# Tuning a nanobody against a RelE/ParE family toxin

Our target is a type II toxin-antitoxin system RelE/ParE family toxin from Mucilaginibacter terrigena.

Target sequence: MLEGKKQVDAYSIKLDKLFKESFDIIAISPEIGKPTDFPLVRIKIIRDYLIYYRTMDDAIEILTVLDSRRAPKKLDL

Starting nanobody, numbered sequentially along the chain: QVQLVESGGGLVQAGASLRLSCAASGSISDNDVYKMGWYRQAPGKQRELVAAINSDDGYTNYADSVKGRFTISRDRAKNMVYLQMNSLKPEDTAVYYCNFRRFYLLGVEDSWGQGTQVTVSS

Here is the predicted structure of the unmutated complex.
Amino acid sequence: MLEGKKQVDAYSIKLDKLFKESFDIIAISPEIGKPTDFPLVRIKIIRDYLIYYRTMDDAIEILTVLDSRRAPKKLDL
Amino acid sequence: QVQLVESGGGLVQAGASLRLSCAASGSISDNDVYKMGWYRQAPGKQRELVAAINSDDGYTNYADSVKGRFTISRDRAKNMVYLQMNSLKPEDTAVYYCNFRRFYLLGVEDSWGQGTQVTVSS
């Protein structure tokens, strides 16, 4: 949760297509993102966007998507 | 912590070219997700993005005001980033700062160079 600082993830028809394609790539190859200090959580940058996700036995869970140019200094996840 | 050292600024006439260089050193891992780039700040104005390049896919961004004139590039082996500035205009006069933006699970960390002055006379 982003208290007192609003960082808006913008969606549009073009952005929806980009995100769906990016999620498909991650689902096929979950290891392409970089590991974090938190178990099973990875970050992948694709063009302008950061995709934070968790790997599971049979799926991935998209935690958040942020604009890398406007990402807040702190994230509450 | 990442340290950044810029070079290549100076005084030039309008229409000239300059090439800025930035060397990054310190704690940089193959597992880091980051962008390197250049911001600039003219007197009385806010610092603005000029150009940036992604660590992973090499995707680049440019401010509209510099598209077609400036080119960002990198040398991955040396952790260097370059800004080739062609067709310089007086409006490009500013202090240019190298930036290293690292993305963590719980936040974003920016490292900045000391800045290098670029002055374009008419």

Every structure and outcome here is a computed prediction, and real binding may differ.

## 1. D110G

We begin with D110G in CDR3, and the candidate ranks lower than its parent sequence. D110 has no steady contact with the target, yet with glycine there, the nanobody cannot be placed reliably. The contacts don't explain this, though glycine may make the loop too flexible.

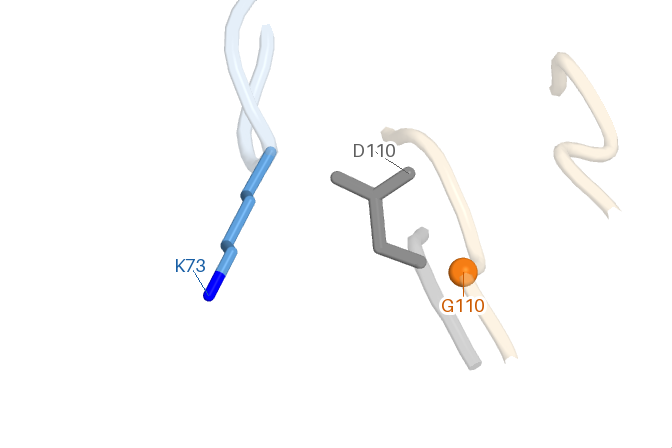
D110G beside target K73, with the old side chain in gray, the new one in orange and the target in blue. Only one of the repeated predictions is pictured each time, with dashes for its possible hydrogen bonds; the text goes by what most predictions agree on, which may be fewer bonds.

## 2. V33W, Y59D and L105Y

Together, V33W, Y59D and L105Y rank far lower. In the parent sequence, V33 in CDR1 nestles against target K34, I43 and I45, Y59 in CDR2 rests on target R47, and L105 in CDR3 meets target T36, F38, Y52 and L77. The candidate has no dependable pose. Larger rings may crowd these surfaces, but we cannot single out one mutation.

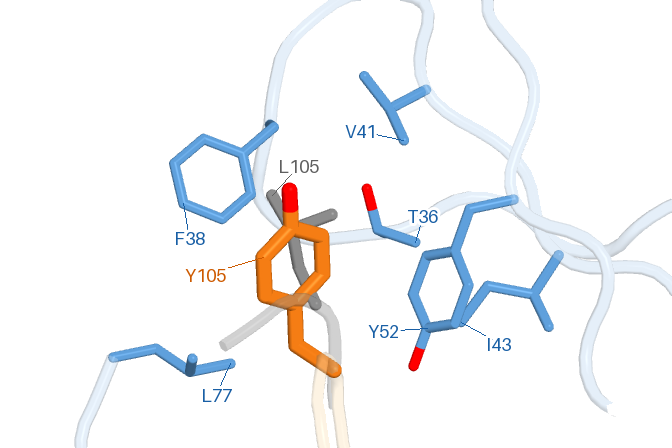
L105Y with target T36, F38, V41, I43, Y52 and L77.

## 3. D56G, F103L and Y104L

With D56G, F103L and Y104L, the candidate ranks far lower. Glycine removes the CDR2 side chain that forms a salt bridge with target K44 and touches I45. Leucines replace F103, which lies against target L50 and S68, and Y104, which only grazes the target. The pose becomes uncertain, perhaps from losing a charge pair and aromatic packing at once.

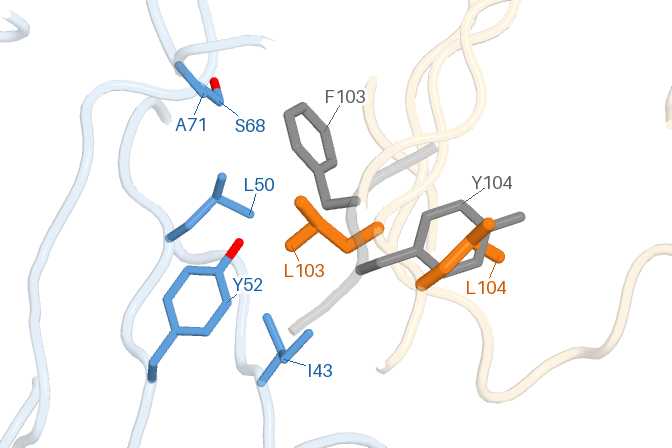
F103L and Y104L, laid onto the parent's pose, with target I43, L50, Y52, S68 and A71.

## 4. N54T

N54T, in CDR2, ranks about level with the parent sequence, which we keep. Threonine still leans on target I45, but the hydrogen bonds from binder positions 54 and 57 to the backbone of target R47 disappear. Those bonds seem to matter little here.

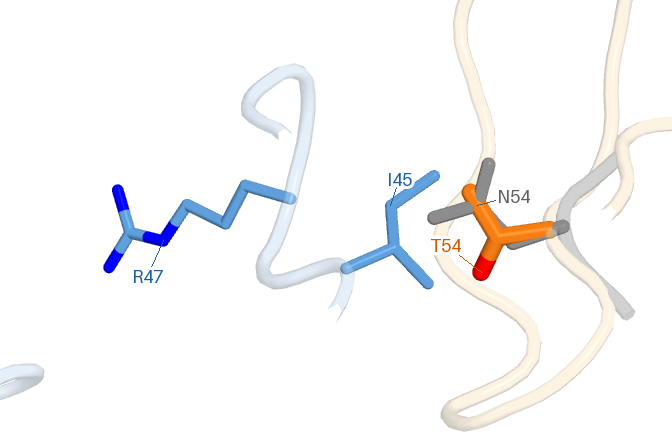
N54T with target I45 and R47.

## 5. L105P

L105P ranks higher and gives us a new parent sequence. Proline keeps target T36 and F38 while giving up Y52 and L77, and binder D56 loses its salt bridge. Meanwhile, binder L106 settles against target F38, and binder R101 hydrogen-bonds to the backbone of target S68. Proline restricts backbone motion, so it may hold CDR3 in a shape that suits this surface.

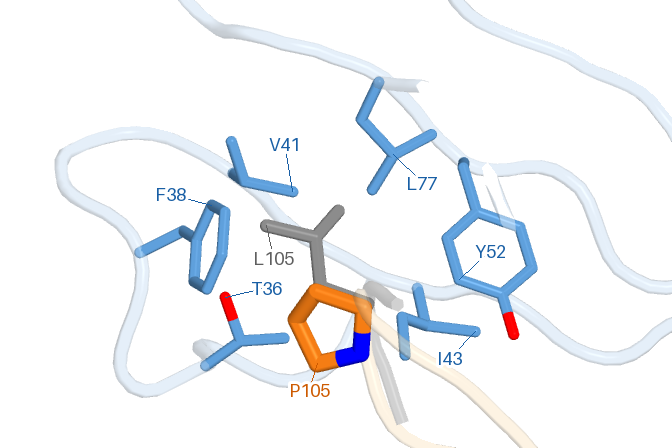
L105P with target T36, F38, V41, I43, Y52 and L77.

## 6. D30W and F103H

Pair D30W with F103H, and the candidate ranks far lower, with no trustworthy pose. D30, in CDR1, bonds to target K34 through its own backbone, which tryptophan could in principle also do. Histidine offers target L50 a smaller, more polar ring than F103 does. That looks like a poorer match, though either mutation could be responsible.

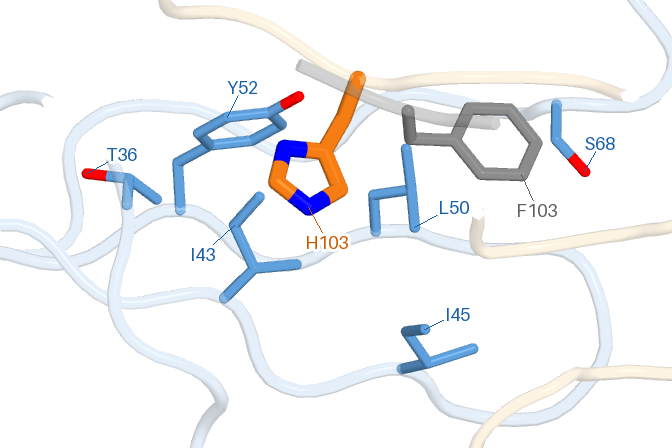
F103H with target T36, I43, I45, L50, Y52 and S68.

## 7. D56N, Y59A and Y104D

The combination of D56N, Y59A and Y104D ranks far lower. It neutralizes the acid beside target I45, removes the ring resting on target R47, and puts a charge at position 104, whose backbone bonds to target Y52 in the parent sequence. The resulting pose is too uncertain to show which change matters.

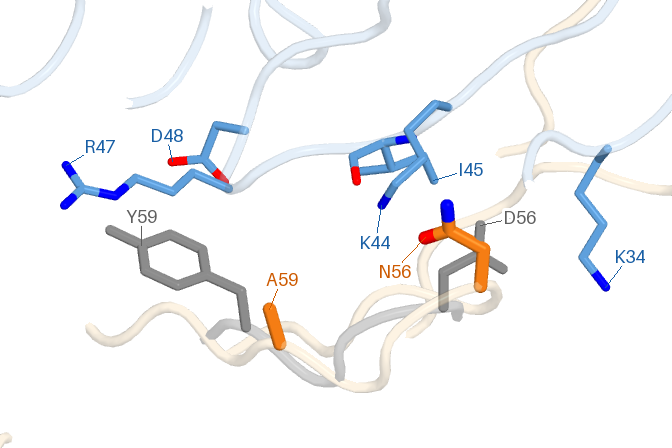
D56N and Y59A with target K34, K44, I45, R47 and D48.

## 8. D56E, L106H and V108T

D56E, L106H and V108T rank higher, and we carry all three forward. Glutamate, longer than aspartate, restores the salt bridge to target K44 and lies along K34 as well as I45. Where valine just brushes target P72, threonine bonds to that residue's backbone and touches A71.

H106 makes less contact with target F38 than leucine does, but binder P105 gains a backbone bond with target L75, and binder F103 reaches target P72. The new polar contacts plausibly help, though the credit belongs to the group.

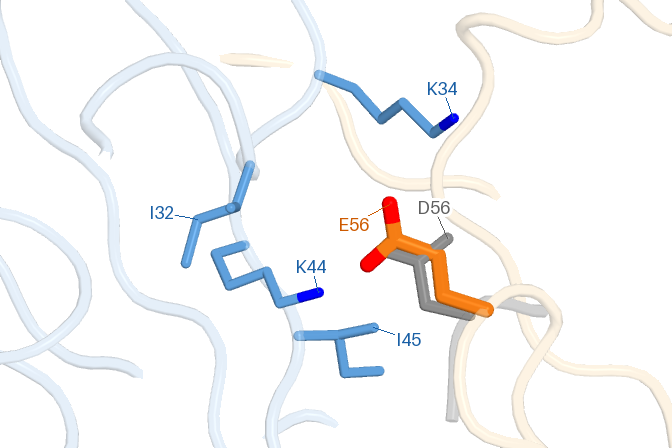
D56E with target I32, K34, K44 and I45.

## 9. D30S and N54D

Next come D30S and N54D, which rank higher and join the parent sequence. Serine preserves the backbone bond to target K34, while D54 only skims target I45 and R47. Binder residues 54 and 57 lose their bonds to target R47, and binder R101 loses its bond to target S68.

The gains appear over in CDR3. F103 trades target P72 for A71, and H106 and T108 pair backbone to backbone with target L75 and K73. Better seating of this loop may outweigh the losses.

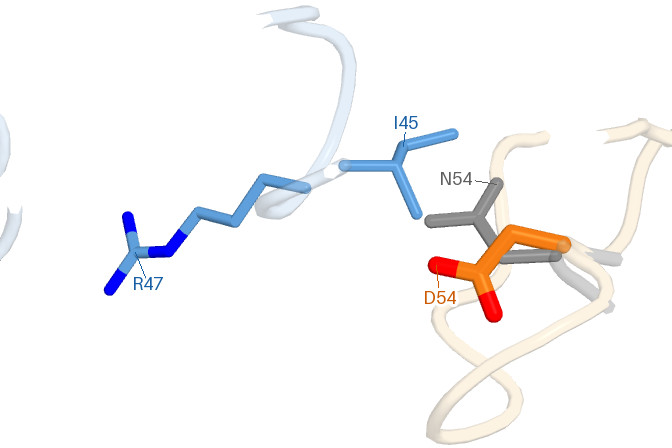
N54D with target I45 and R47.

## 10. Y104S

On its own, Y104S ranks higher, so serine stays. The bond to target Y52 comes from the binder's backbone and survives removal of the ring. Now look at the neighbors: P105 reaches target L77, and H106 hydrogen-bonds to target D37 while resting on F38. The smaller side chain probably gives the loop room to settle.

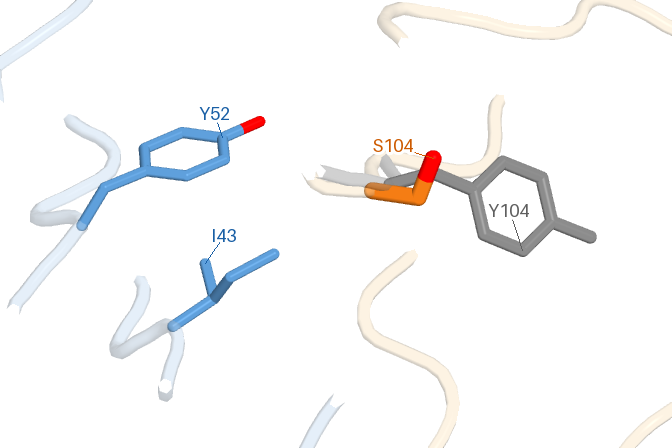
Y104S with target I43 and Y52.

## 11. G107L and T108V

The candidate carrying G107L and T108V ranks lower. Leucine, like glycine, makes only glancing contact along target K73 to L75. Valine keeps the backbone pairing with target K73 and touches P72, but threonine's hydrogen bonds to P72 are gone, and binder F103 leaves target A71. Gains elsewhere, including binder R101 bonding to target S68 again, don't compensate. The missing hydroxyl is a plausible cause, as is losing glycine's backbone freedom.

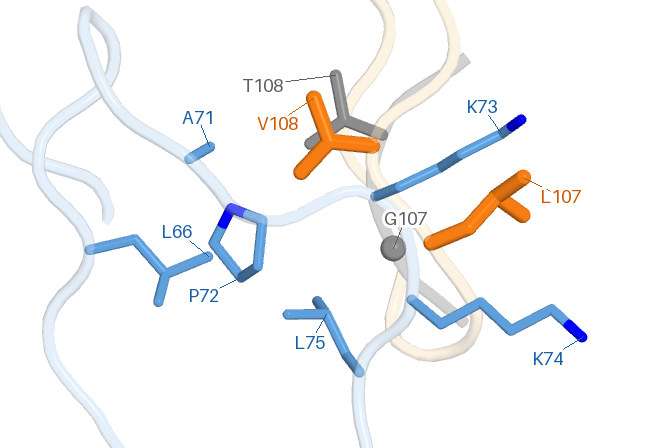
G107L and T108V with target L66, A71, P72, K73, K74 and L75.

## 12. H106G and G107R

H106G with G107R ranks far lower. Position 106 loses its hold on target D37, F38 and L75, and arginine merely brushes target P72. The losses spread: binder E56 parts from target K44, P105 from target L77, and T108 from its backbone pairing with target P72. Arginine may also be unwelcome near the positive charges of target K73 and K74.

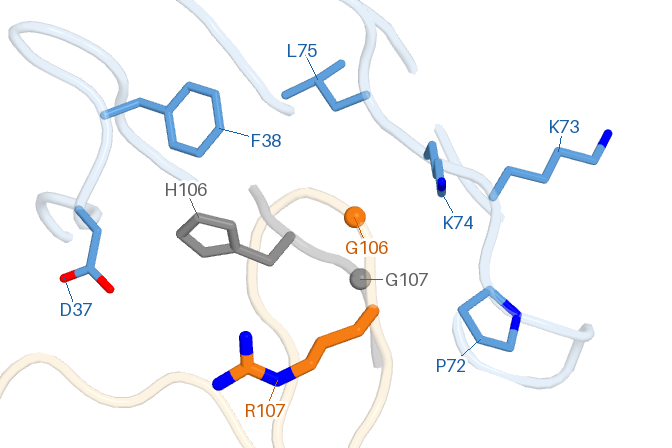
H106G and G107R with target D37, F38, P72, K73, K74 and L75.

## 13. P105L

Returning to leucine with P105L ranks lower. Leucine keeps target T36 and F38 and reaches V41 and Y52 in place of L77, but binder H106 comes off target F38. We have now seen this swap in both directions, and each time proline goes with position 106 resting on F38. Loop shape appears to count for more than side-chain reach.

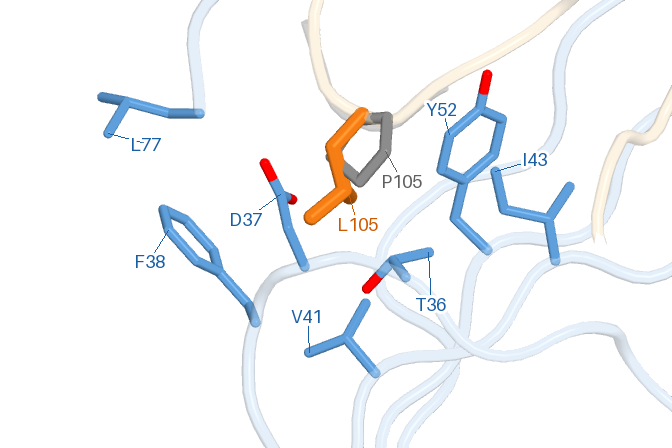
P105L with target T36, D37, F38, V41, I43, Y52 and L77.

## 14. S104D, P105I and T108I

Three CDR3 mutations, S104D, P105I and T108I, rank far lower. D104 retains the backbone bond to target Y52, and I105 exchanges target T36 for V41. I108 touches target P72 without hydrogen-bonding to it, and binder H106 loses its bond to target D37. Extra hydrophobic bulk seems a poor substitute for the proline and the hydroxyl, though the new charge may contribute too.

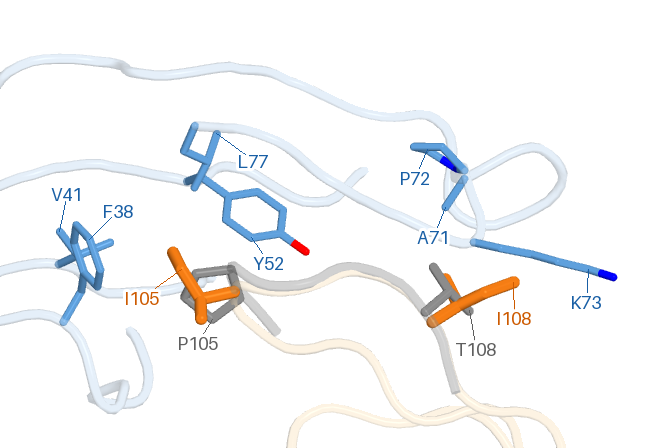
P105I and T108I with target F38, V41, Y52, A71, P72, K73 and L77.

## 15. K35Y and S104A

When K35Y accompanies S104A, the candidate ranks far lower. In the parent sequence, K35 in CDR1 lies on target I45, forms a salt bridge with D48 and hydrogen-bonds to S68. Tyrosine touches I45 and S68 and bonds to the backbone of target R47, but cannot replace the charge pair. A104 keeps its backbone bond, yet binder H106 loses target D37 and F38. Both regions may contribute to the drop.

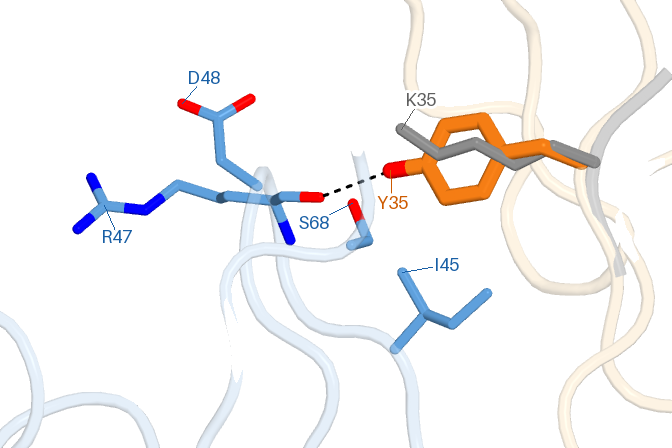
K35Y with target I45, R47, D48 and S68.

## 16. S104G and P105L

S104G plus P105L ranks far lower. The backbone bond to target Y52 persists, but leucine only skims the surface where proline sits snugly, and binder H106 lets go of target D37 and F38. The drop exceeds that of P105L alone, suggesting that serine helps organize the loop in a way glycine cannot.

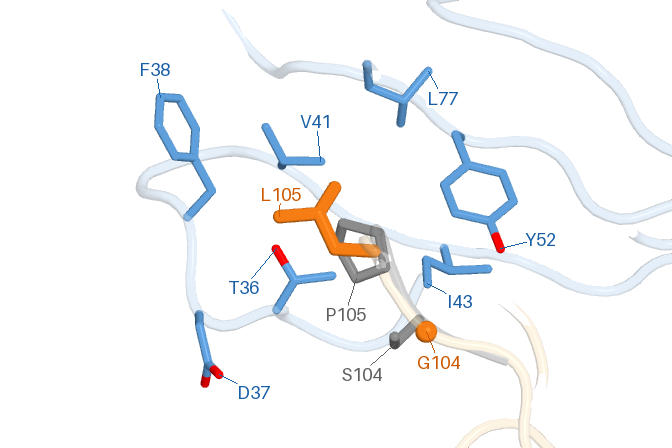
S104G and P105L with target T36, D37, F38, V41, I43, Y52 and L77.

## 17. D54R, Y59H and H106R

With D54R, Y59H and H106R, we get a candidate that ranks far lower. R54 bonds to the backbone of target R47, and H59 trades packing on R47 for a bond to target D48. R106 keeps target F38 but loses D37 and L75.

The whole pose shifts. CDR1 abandons contacts with target K34 and P35 for new ones with T36 and D37. Added positive charge may fit poorly on this lysine- and arginine-rich surface.

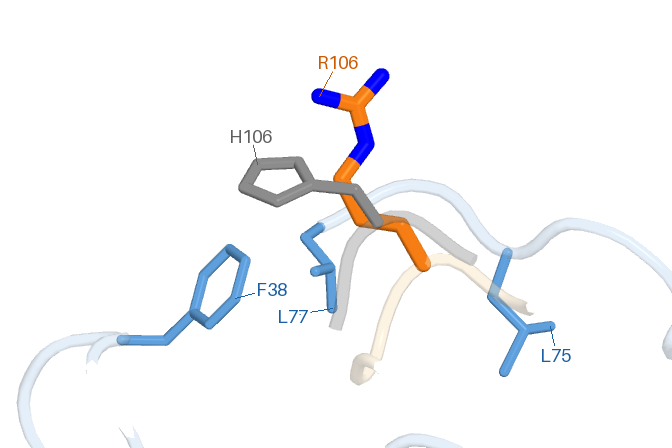
H106R, with the old binder laid onto the new pose, beside target F38, L75 and L77.

## What this target wants

Our best design, candidate 10, carries D30S, N54D, D56E, Y104S, L105P, L106H and V108T. It ranks far higher than the starting nanobody and has a confidently predicted interface.

Its sequence is: QVQLVESGGGLVQAGASLRLSCAASGSISSNDVYKMGWYRQAPGKQRELVAAIDSEDGYTNYADSVKGRFTISRDRAKNMVYLQMNSLKPEDTAVYYCNFRRFSPHGTEDSWGQGTQVTVSS

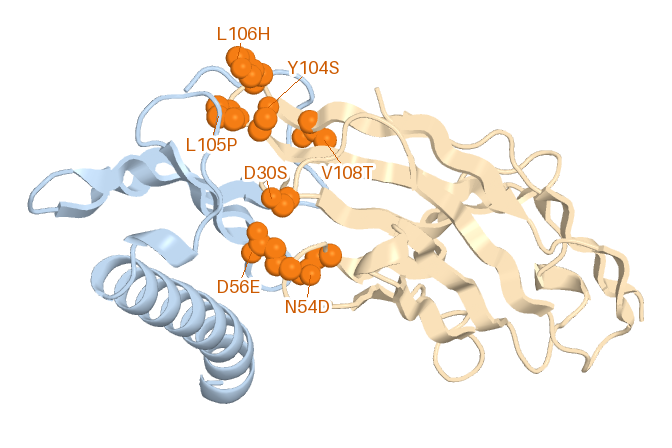
The whole complex, with the target in pale blue, the binder in pale orange and the side chains that differ from the start as orange spheres.

The predictions favor a CDR3 shaped to fit closely. Single mutations give us the clearest evidence: serine over tyrosine at 104, and proline over leucine at 105, against target T36, F38 and L77. Grouped mutations support phenylalanine at 103 against target L50, histidine at 106 spanning target D37 and F38, glycine at 107, and threonine at 108 bonding to the backbone of target P72.

In CDR1 and CDR2, the favored design combines packing with complementary charges. Binder V33, K35 and E56 gather around target I45, with K35 pairing with target D48 and E56 with target K44. Binder Y59 covers target R47. These roles rest on modelled contacts and grouped mutations, so they are less certain.

The predictions argue against replacing the proline with a larger hydrophobic residue or putting glycine at 110. More tentatively, they disfavor adding bulk at 33 or 107, introducing arginines, and removing the charge pairs or the hydroxyls at 104 and 108.